Client: The target is bacterial lactoylglutathione lyase. The site mixes hydrophobic side chains on strands and a helix with a charged turn whose backbone is exposed. How does an antibody Fv cover the greasy part while satisfying the polar groups beside it?

The target sequence: MIDQFGKVMIYVADPQRVAAFWEQTVGFVRVTTQELEGRVLSVELAPAAGHAASLVLFERATVAQMSPELNLGTPSILFGSHDAAGMRSRLEAAGVTVGELAHHGGRTTFNFADPEGNYFAVEQL

The starting Fv: VH: QVQLVQSGAEVKKPGASVKVSCKASGYTFTDNYINWVRQAPRQGLEWMGMINPDSGKTRYAQKFKDRVTMTRDTSTSTVYMELSSLRSEDTAVYYCARVDDTLKGPIAKDYWGQGTLVTVSS VL: DIVMTQTPLSLSVTPGQPASISCRSSESLDVIVGISALFWYLHKPGQPPQLLIYLNRRRASGVPDRFSGSGSGTDFTLKISRVEAEDVGVYYCMQASSDTETFGGGTKVEIK

The predicted pose of the binder on its target:
Amino acid sequence: MIDQFGKVMIYVADPQRVAAFWEQTVGFVRVTTQELEGRVLSVELAPAAGHAASLVLFERATVAQMSPELNLGTPSILFGSHDAAGMRSRLEAAGVTVGELAHHGGRTTFNFADPEGNYFAVEQL
Amino acid sequence: QVQLVQSGAEVKKPGASVKVSCKASGYTFTDNYINWVRQAPRQGLEWMGMINPDSGKTRYAQKFKDRVTMTRDTSTSTVYMELSSLRSEDTAVYYCARVDDTLKGPIAKDYWGQGTLVTVSS
Amino acid sequence: DIVMTQTPLSLSVTPGQPASISCRSSESLDVIVGISALFWYLHKPGQPPQLLIYLNRRRASGVPDRFSGSGSGTDFTLKISRVEAEDVGVYYCMQASSDTETFGGGTKVEIK
């Protein structure tokens, strides 16, 4: 039986560059870095230290070569923010591609893109 | 085509230092980490550390970190490993090895130098 | 440091017969499903070490298909389906998943 839902894998061309975006622009903290012969293979990130769930940014080319059966597409992820509108404004000011703030069914959401064009959504908590 | 050529054998006394060179050719020197691995007589292979030739940053095995220094000279495409405070237990063949970390490569030590025998005796 | 333990210490093999070498790590070497930071090297007398298997699955360029790696987690095996005279030497597993790297103690393969 599953006892924990802890990690989501995001397969990217450049884990260090995408990790810098999540750290410096989105405000996530680095949890771990997995290396292989000195090369960064993956970076694990979370909204805060000790957070239950994390993102793991994996270098796509290695995984595609070694595990061709895996679906390496970016999953749809909905993050929660206590200030979605403020977050959107800060991302836009930092040059991030953002969608419009949408209000539907009592929910407030927007989306944004990482440096490689992968999209993620945020909802107002 | 890729080649790593090491400096010649050395004989040293306990307490001295030795500096072994490893000259790289046949590829862009700054693209790949260089590792140092040794083998003492009747012993297994032992990883000593690595250097990123682009940045000069190093990592050392805990056993050696107080005595080893790895450097590089990008103008001559050469890395150096210096081991200080030599003891008889440091008698070994010392190898440099390239890590192929291109997108198509094995991300492993694919090319090795010929080895440099360092003998430490009084 | 991750401890790497190899067994046996040596093998004496009749030419044409299979050989199997075990490597165990003190921590999991898995980086994702099907990929382990585990490597096999052969050190022949008078030569530098040579890469045989990388990421526990792939043969290095020029390595015959009689060599294969298997296993995951902390338990890995190198198999030689038919040992030949040129396969003599000492085989080492190695992990490269952390800040430091570690070789196993080696397995000497000889022809009977």

Consultant: We can compare mutants with the baseline, meaning the best design so far. Every structure and binding effect here is predicted, and none is measured. HC and LC mark the binder's heavy and light chains, each numbered sequentially.

Client: Take LC A37L, in CDR-L1, where the alanine only grazes target Leu36. Does that make a better or a worse binder?

Consultant: A far better one, by prediction, and it becomes the baseline. The leucine rests against target Gln34 and Leu41, while nearby LC Ile32 and Val33 gain contacts on the target. A few contacts go, including a hydrogen bond from HC Tyr33. The larger side chain probably fills space over the strands that alanine leaves empty.

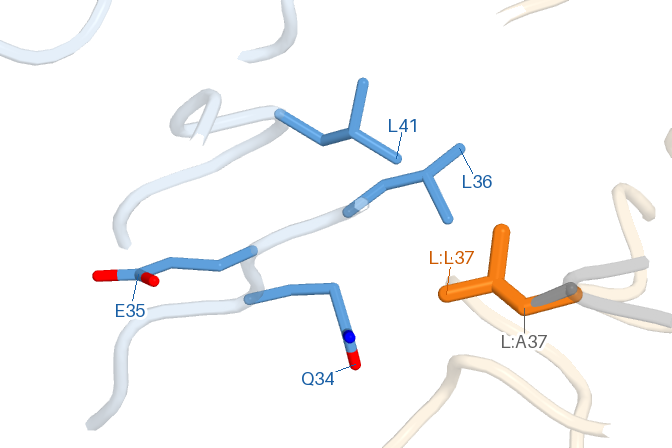
LC A37L beside target Gln34, Glu35, Leu36 and Leu41, with the old side chain gray, the new one orange and the target's residues blue. The close-ups each come from a single predicted structure, whose polar contacts are dashed; some don't hold up in repeat predictions, and the text doesn't count them.

Client: HC Asp101 makes a backbone hydrogen bond to target Arg39. LC Val33 touches target Met9, Tyr11 and Phe58, LC Phe39 meets target Leu36, and LC Ala96 skims target Glu35 to Glu37. Does HC D101E + LC V33L + LC F39L + LC A96I make the binder stick better?

Consultant: No, predicted binding is far worse, and the baseline stays. This mutant cannot be placed reliably on the target, so there are no new contacts to interpret and no single edit to blame.

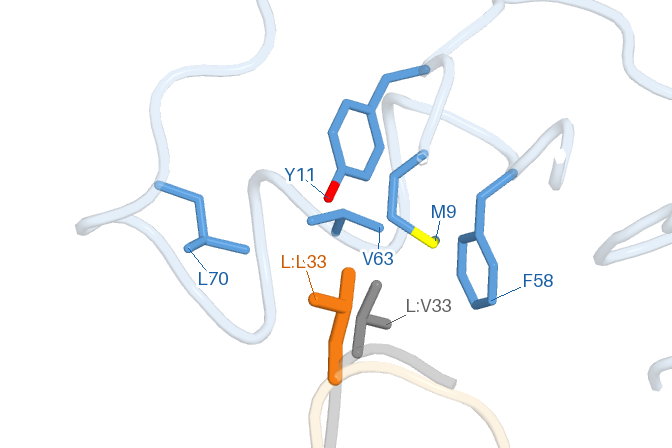
LC V33L with target Met9, Tyr11, Phe58, Val63 and Leu70.

Client: Consider HC D101R + HC L103T + LC I32G + LC S97F. HC Asp101 has that bond to target Arg39, and HC Leu103 brushes target Arg39, Ala61 and Gln65. LC Ile32 covers target Lys7, Met9, Val56 and Phe58, and the LC Ser97 backbone bonds to target Gln34. Is the effect on affinity positive, negative or null?

Consultant: Positive in the prediction, so all four edits enter the baseline. HC Arg101 keeps the backbone bond and adds hydrogen bonds to the backbone of target Glu37 and Gly38. The HC Thr103 backbone bonds to target Arg39. LC Phe97 keeps its bond to target Gln34 and also leans on that residue, while LC Gly32 has no lasting contact. Better pairing with the turn may outweigh the lost isoleucine contacts, but this mutant cannot apportion the credit.

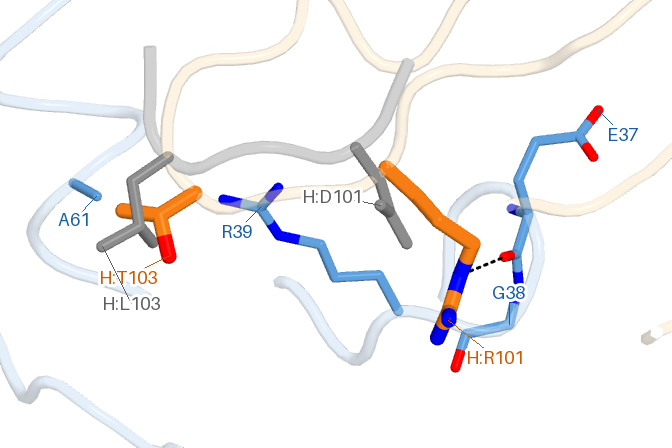
HC D101R + HC L103T with target Glu37, Gly38, Arg39 and Ala61.

Client: LC Leu37 now sits against target Gln34, Leu36 and Leu41. Suppose LC L37D is introduced. What happens to binding?

Consultant: It is expected to weaken greatly, so leucine stays. Aspartate makes only glancing contact with target Glu35 and Leu36, and LC Phe97 loses its backbone bond to target Gln34. A carboxylate is costly to strip of water, and the target's leucines presumably offer it nothing in return.

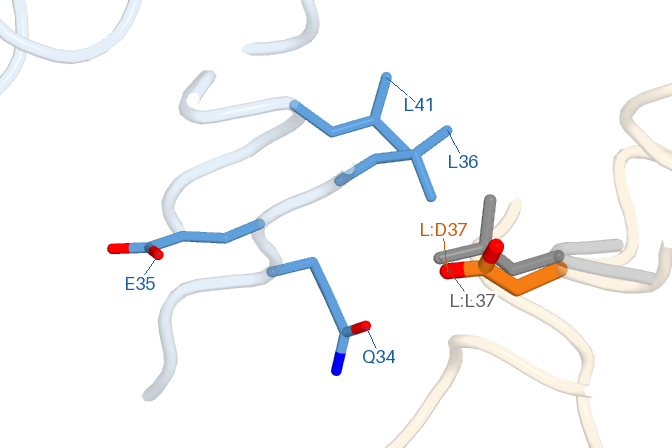
LC L37D with target Gln34, Glu35, Leu36 and Leu41.

Client: HC Arg59, in CDR-H2, forms a salt bridge with target Glu35. Should HC R59H bind worse than the baseline?

Consultant: No, it is predicted to bind about the same, and the edit is not carried forward. Histidine finds no stable partner, and HC Met50 loses contact with target Glu37. The bridge appears to add little, perhaps because water competes well for both charges.

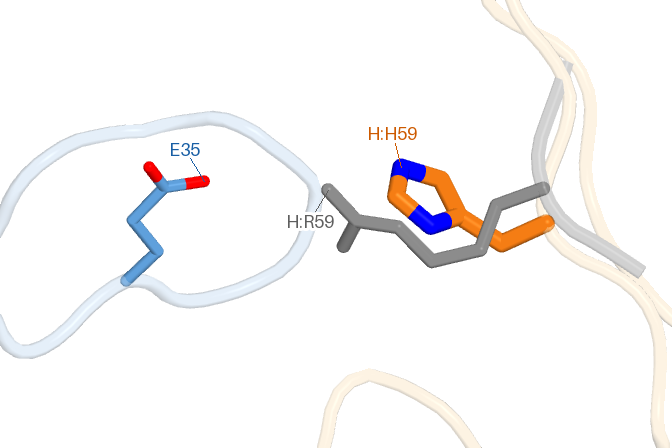
HC R59H with target Glu35.

Client: LC Leu55, in CDR-L2, touches Met66 on the target's helix. Is LC L55V a better or a worse binder?

Consultant: Neither; computed binding stays comparable, and the baseline is unchanged. Valine still reaches target Met66, so a smaller hydrophobic residue seems sufficient. Elsewhere hydrogen bonds are traded, with HC Lys104 and Gly105 gaining them and HC Asn35 and Thr102 losing them.

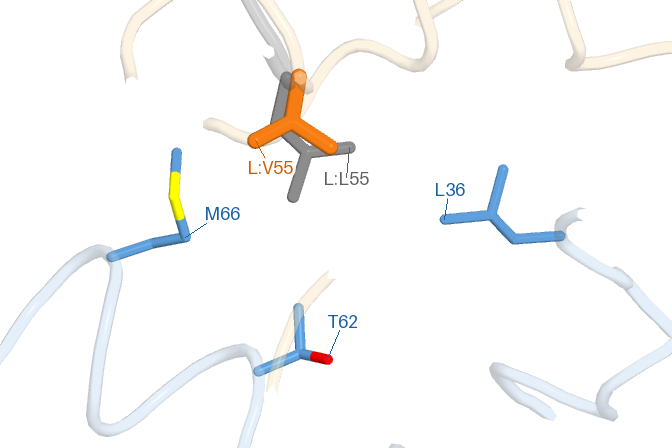
LC L55V with target Leu36, Thr62 and Met66.

Client: Return to LC Leu37 and its contacts with target Gln34, Leu36 and Leu41. Does LC L37F make the binder stick better?

Consultant: No, modelled binding is far worse, and leucine is retained. The ring lies against target Glu35, Leu36 and Leu41, and HC Ile107 also reaches that Leu41. However, target Gln34 loses both its contact with this position and its bond from LC Phe97, as it does with aspartate. Since alanine also does poorly, I infer that this spot needs the size and shape of leucine as well as its hydrophobicity.

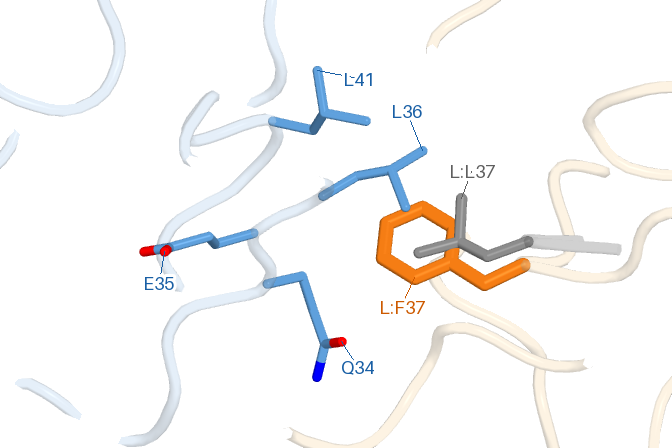
LC L37F with target Gln34, Glu35, Leu36 and Leu41.

Client: HC Thr102, in CDR-H3, bonds through its backbone to target Arg39. Is the effect of HC T102E positive, negative or null?

Consultant: Null, as predicted, so threonine stays. Glutamate keeps the backbone bond, and HC Arg101 gains contact with target Glu37. No salt bridge to target Arg39 appears. A bond made by the main chain can survive a change of side chain, which may explain the tolerance.

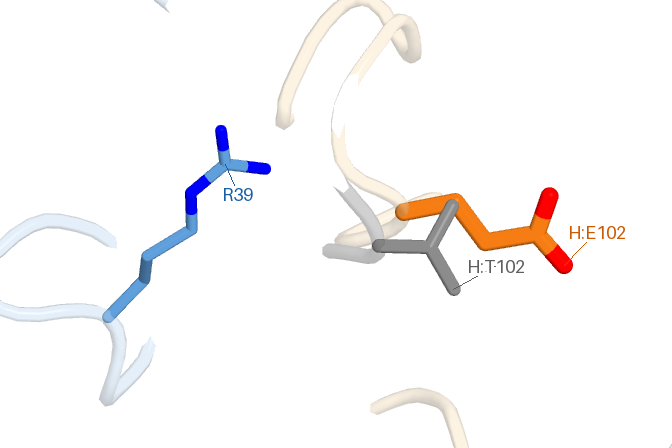
HC T102E with target Arg39.

Client: HC Tyr33, in CDR-H1, lies over target Glu37 and Gly38. Suppose we make HC Y33V. What happens?

Consultant: The prediction shows little change, and the baseline holds. Valine only just reaches target Glu37. HC Thr103 exchanges its bond to target Arg39 for contact with target Ala61, and LC Asp99 comes near the like charge of target Glu35. The ring's cover of the turn seems dispensable.

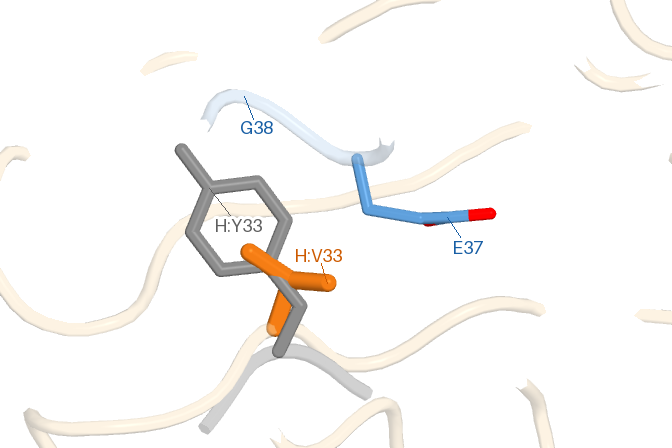
HC Y33V with target Glu37 and Gly38.

Client: HC Arg101 bonds to the backbone of target Glu37 and Gly38, and through its own backbone to target Arg39. Should HC R101Y bind worse than the baseline?

Consultant: No, about the same is expected, and arginine remains. Tyrosine preserves those bonds and lays its ring against target Glu37 and Arg39, although HC Tyr33, Met50 and Thr102 each lose an interaction. A positive charge thus seems unnecessary if the side chain can reach the turn and donate hydrogen bonds.

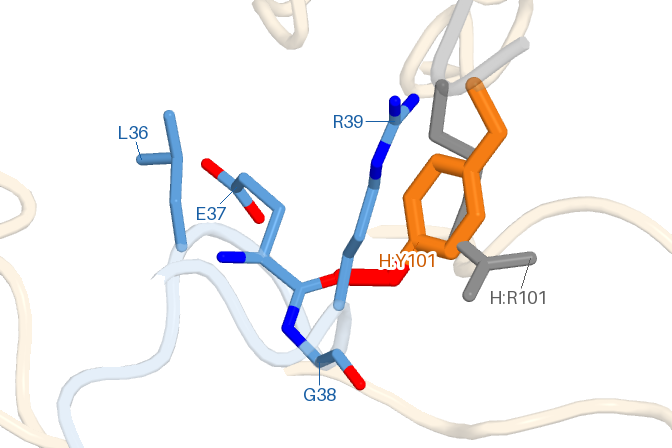
HC R101Y with target Leu36, Glu37, Gly38 and Arg39.

Client: HC Lys104, in CDR-H3, makes faint contact with target Gln65. Does HC K104Y give a better or a worse binder?

Consultant: A worse one in the prediction, so lysine stays. Tyrosine settles against Ala61 on the target's helix, and no loss appears elsewhere. The contacts do not explain the decline.

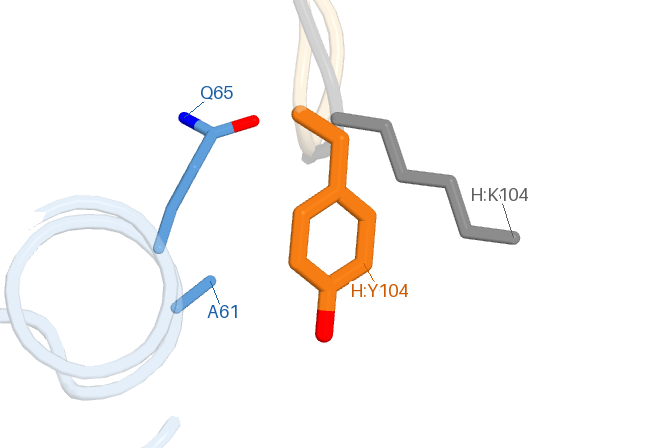
HC K104Y with target Ala61 and Gln65.

Client: HC R101I replaces the arginine that hydrogen-bonds to target Glu37, Gly38 and Arg39. Does it make the binder stick better?

Consultant: No, computed binding is worse, and arginine is kept. Isoleucine retains the backbone bond to target Arg39, but the bonds to target Glu37 and Gly38 disappear. Among other shifts, HC Thr103 loses its bond to target Arg39. Arginine and tyrosine both carry side-chain donors and isoleucine has none, which is the likely difference.

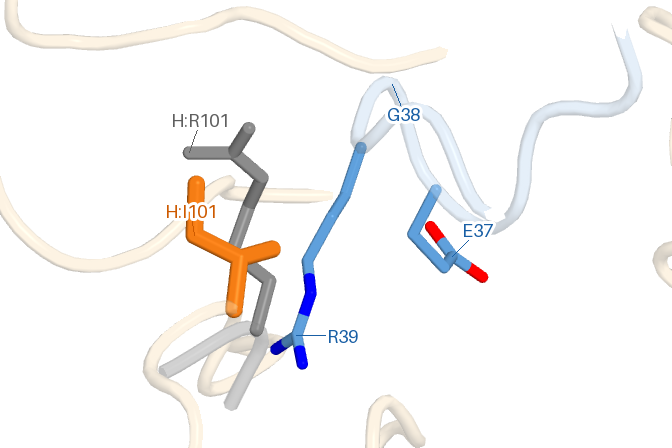
HC R101I with target Glu37, Gly38 and Arg39.

Client: LC Ile35 touches target Phe58, Val63 and Met66, and framework residue LC Tyr54 bonds to target Gln65. LC Arg57 bonds to target Ser67 and the Met66 backbone, LC Arg58 bonds to the target's Gln65 backbone, and both arginines flank target Met66. Is LC I35L + LC Y54S + LC R57Q + LC R58P positive, negative or null for affinity?

Consultant: Negative, by prediction, and none of these edits is kept. LC Leu35, Gln57 and Pro58 still touch target Met66, and the leucine retains target Phe58 but not Val63. LC Ser54 has no steady partner. All the hydrogen bonds you list are gone, which plausibly accounts for the decline, though proline might also strain the loop. The individual effects cannot be separated.

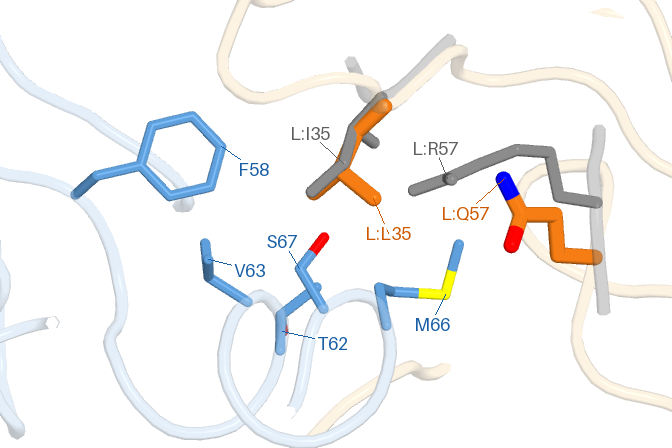
LC I35L + LC R57Q with target Phe58, Thr62, Val63, Met66 and Ser67.

Client: HC Arg101 bonds to the target's turn, LC Val31 touches target Gln34 and Phe58, LC Leu55 meets target Met66, and LC Ala96 skims target Glu35 and Leu36. Suppose we introduce HC R101E + LC V31M + LC L55S + LC A96P. What follows?

Consultant: Binding is expected to weaken sharply, so the baseline stands. HC Glu101 has no persistent contact, and HC Thr102 and Thr103 lose their bonds to target Arg39. LC Met31 meets target Leu41 and Phe58, LC Ser55 still touches target Met66, and LC Pro96 rests on target Leu36. Glutamate may be repelled by target Glu37, and it cannot donate the bonds that arginine does. Both mutants carrying it fare badly, but neither isolates it.

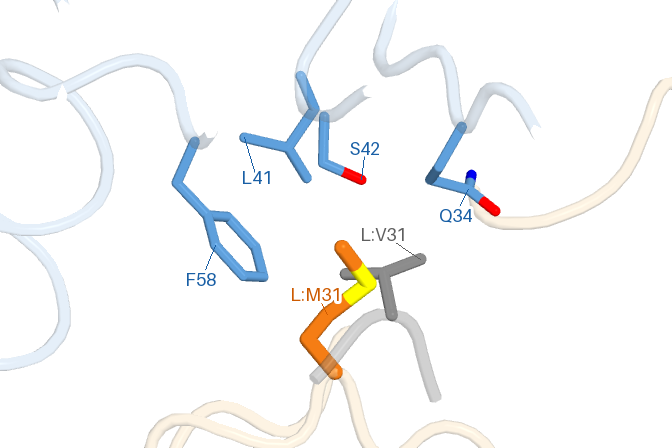
LC V31M with target Gln34, Leu41, Ser42 and Phe58.

Client: HC Val99, in CDR-H3, sits against target Glu37. Should HC V99Y bind worse than the baseline?

Consultant: No, it is modelled as about equal, and valine stays. Tyrosine keeps that contact. HC Arg101 gains contact with target Arg39 but loses its bond to the target's Glu37 backbone, and HC Met50 and Thr102 also lose interactions. The network around the turn apparently tolerates some rearrangement.

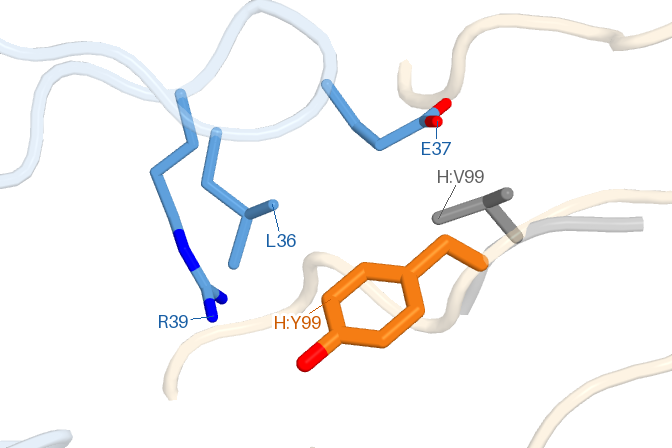
HC V99Y with target Leu36, Glu37 and Arg39.

Client: Which design comes out best overall?

Consultant: The one carrying HC D101R + HC L103T + LC I32G + LC A37L + LC S97F. It is predicted to bind far better than the start, with moderate confidence in the modelled interface.

Its sequence: VH: QVQLVQSGAEVKKPGASVKVSCKASGYTFTDNYINWVRQAPRQGLEWMGMINPDSGKTRYAQKFKDRVTMTRDTSTSTVYMELSSLRSEDTAVYYCARVDRTTKGPIAKDYWGQGTLVTVSS VL: DIVMTQTPLSLSVTPGQPASISCRSSESLDVGVGISLLFWYLHKPGQPPQLLIYLNRRRASGVPDRFSGSGSGTDFTLKISRVEAEDVGVYYCMQAFSDTETFGGGTKVEIK

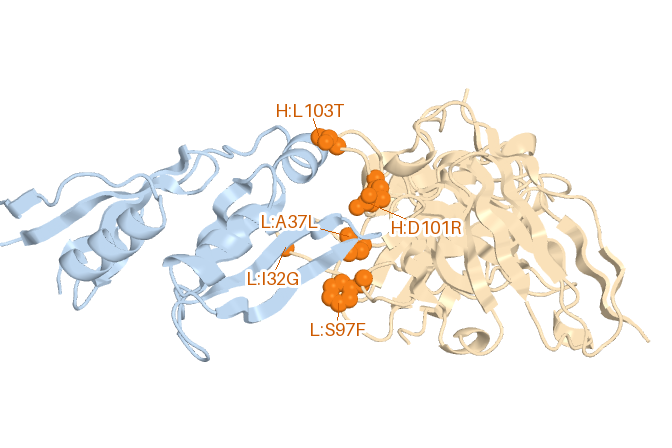
The whole final complex, with the target pale blue, the binder pale orange and the side chains that differ from the start as orange spheres.

Client: So what does this target want from a binder?

Consultant: Most clearly, the predictions favor a medium-sized aliphatic side chain over target Gln34, Leu36 and Leu41, supplied by LC Leu37. At HC position 101 they favor a long hydrogen-bond donor, arginine or tyrosine, that reaches the backbone of target Glu37 and Gly38.

With less certainty, because those edits come in groups, they favor keeping LC Val33 and Ile35 on the hydrophobic patch around target Phe58, and LC Tyr54, Arg57 and Arg58 as polar partners for target Gln65 to Ser67. HC positions 33, 59, 99 and 102 and LC position 55 each tolerate the single replacement tried.

They argue against a tiny, acidic or aromatic residue at LC position 37, isoleucine and possibly glutamate at HC position 101, and tyrosine at HC position 104. Overall, the predictions favor a close hydrophobic fit over the strands, together with hydrogen bonds to the exposed backbone of the turn.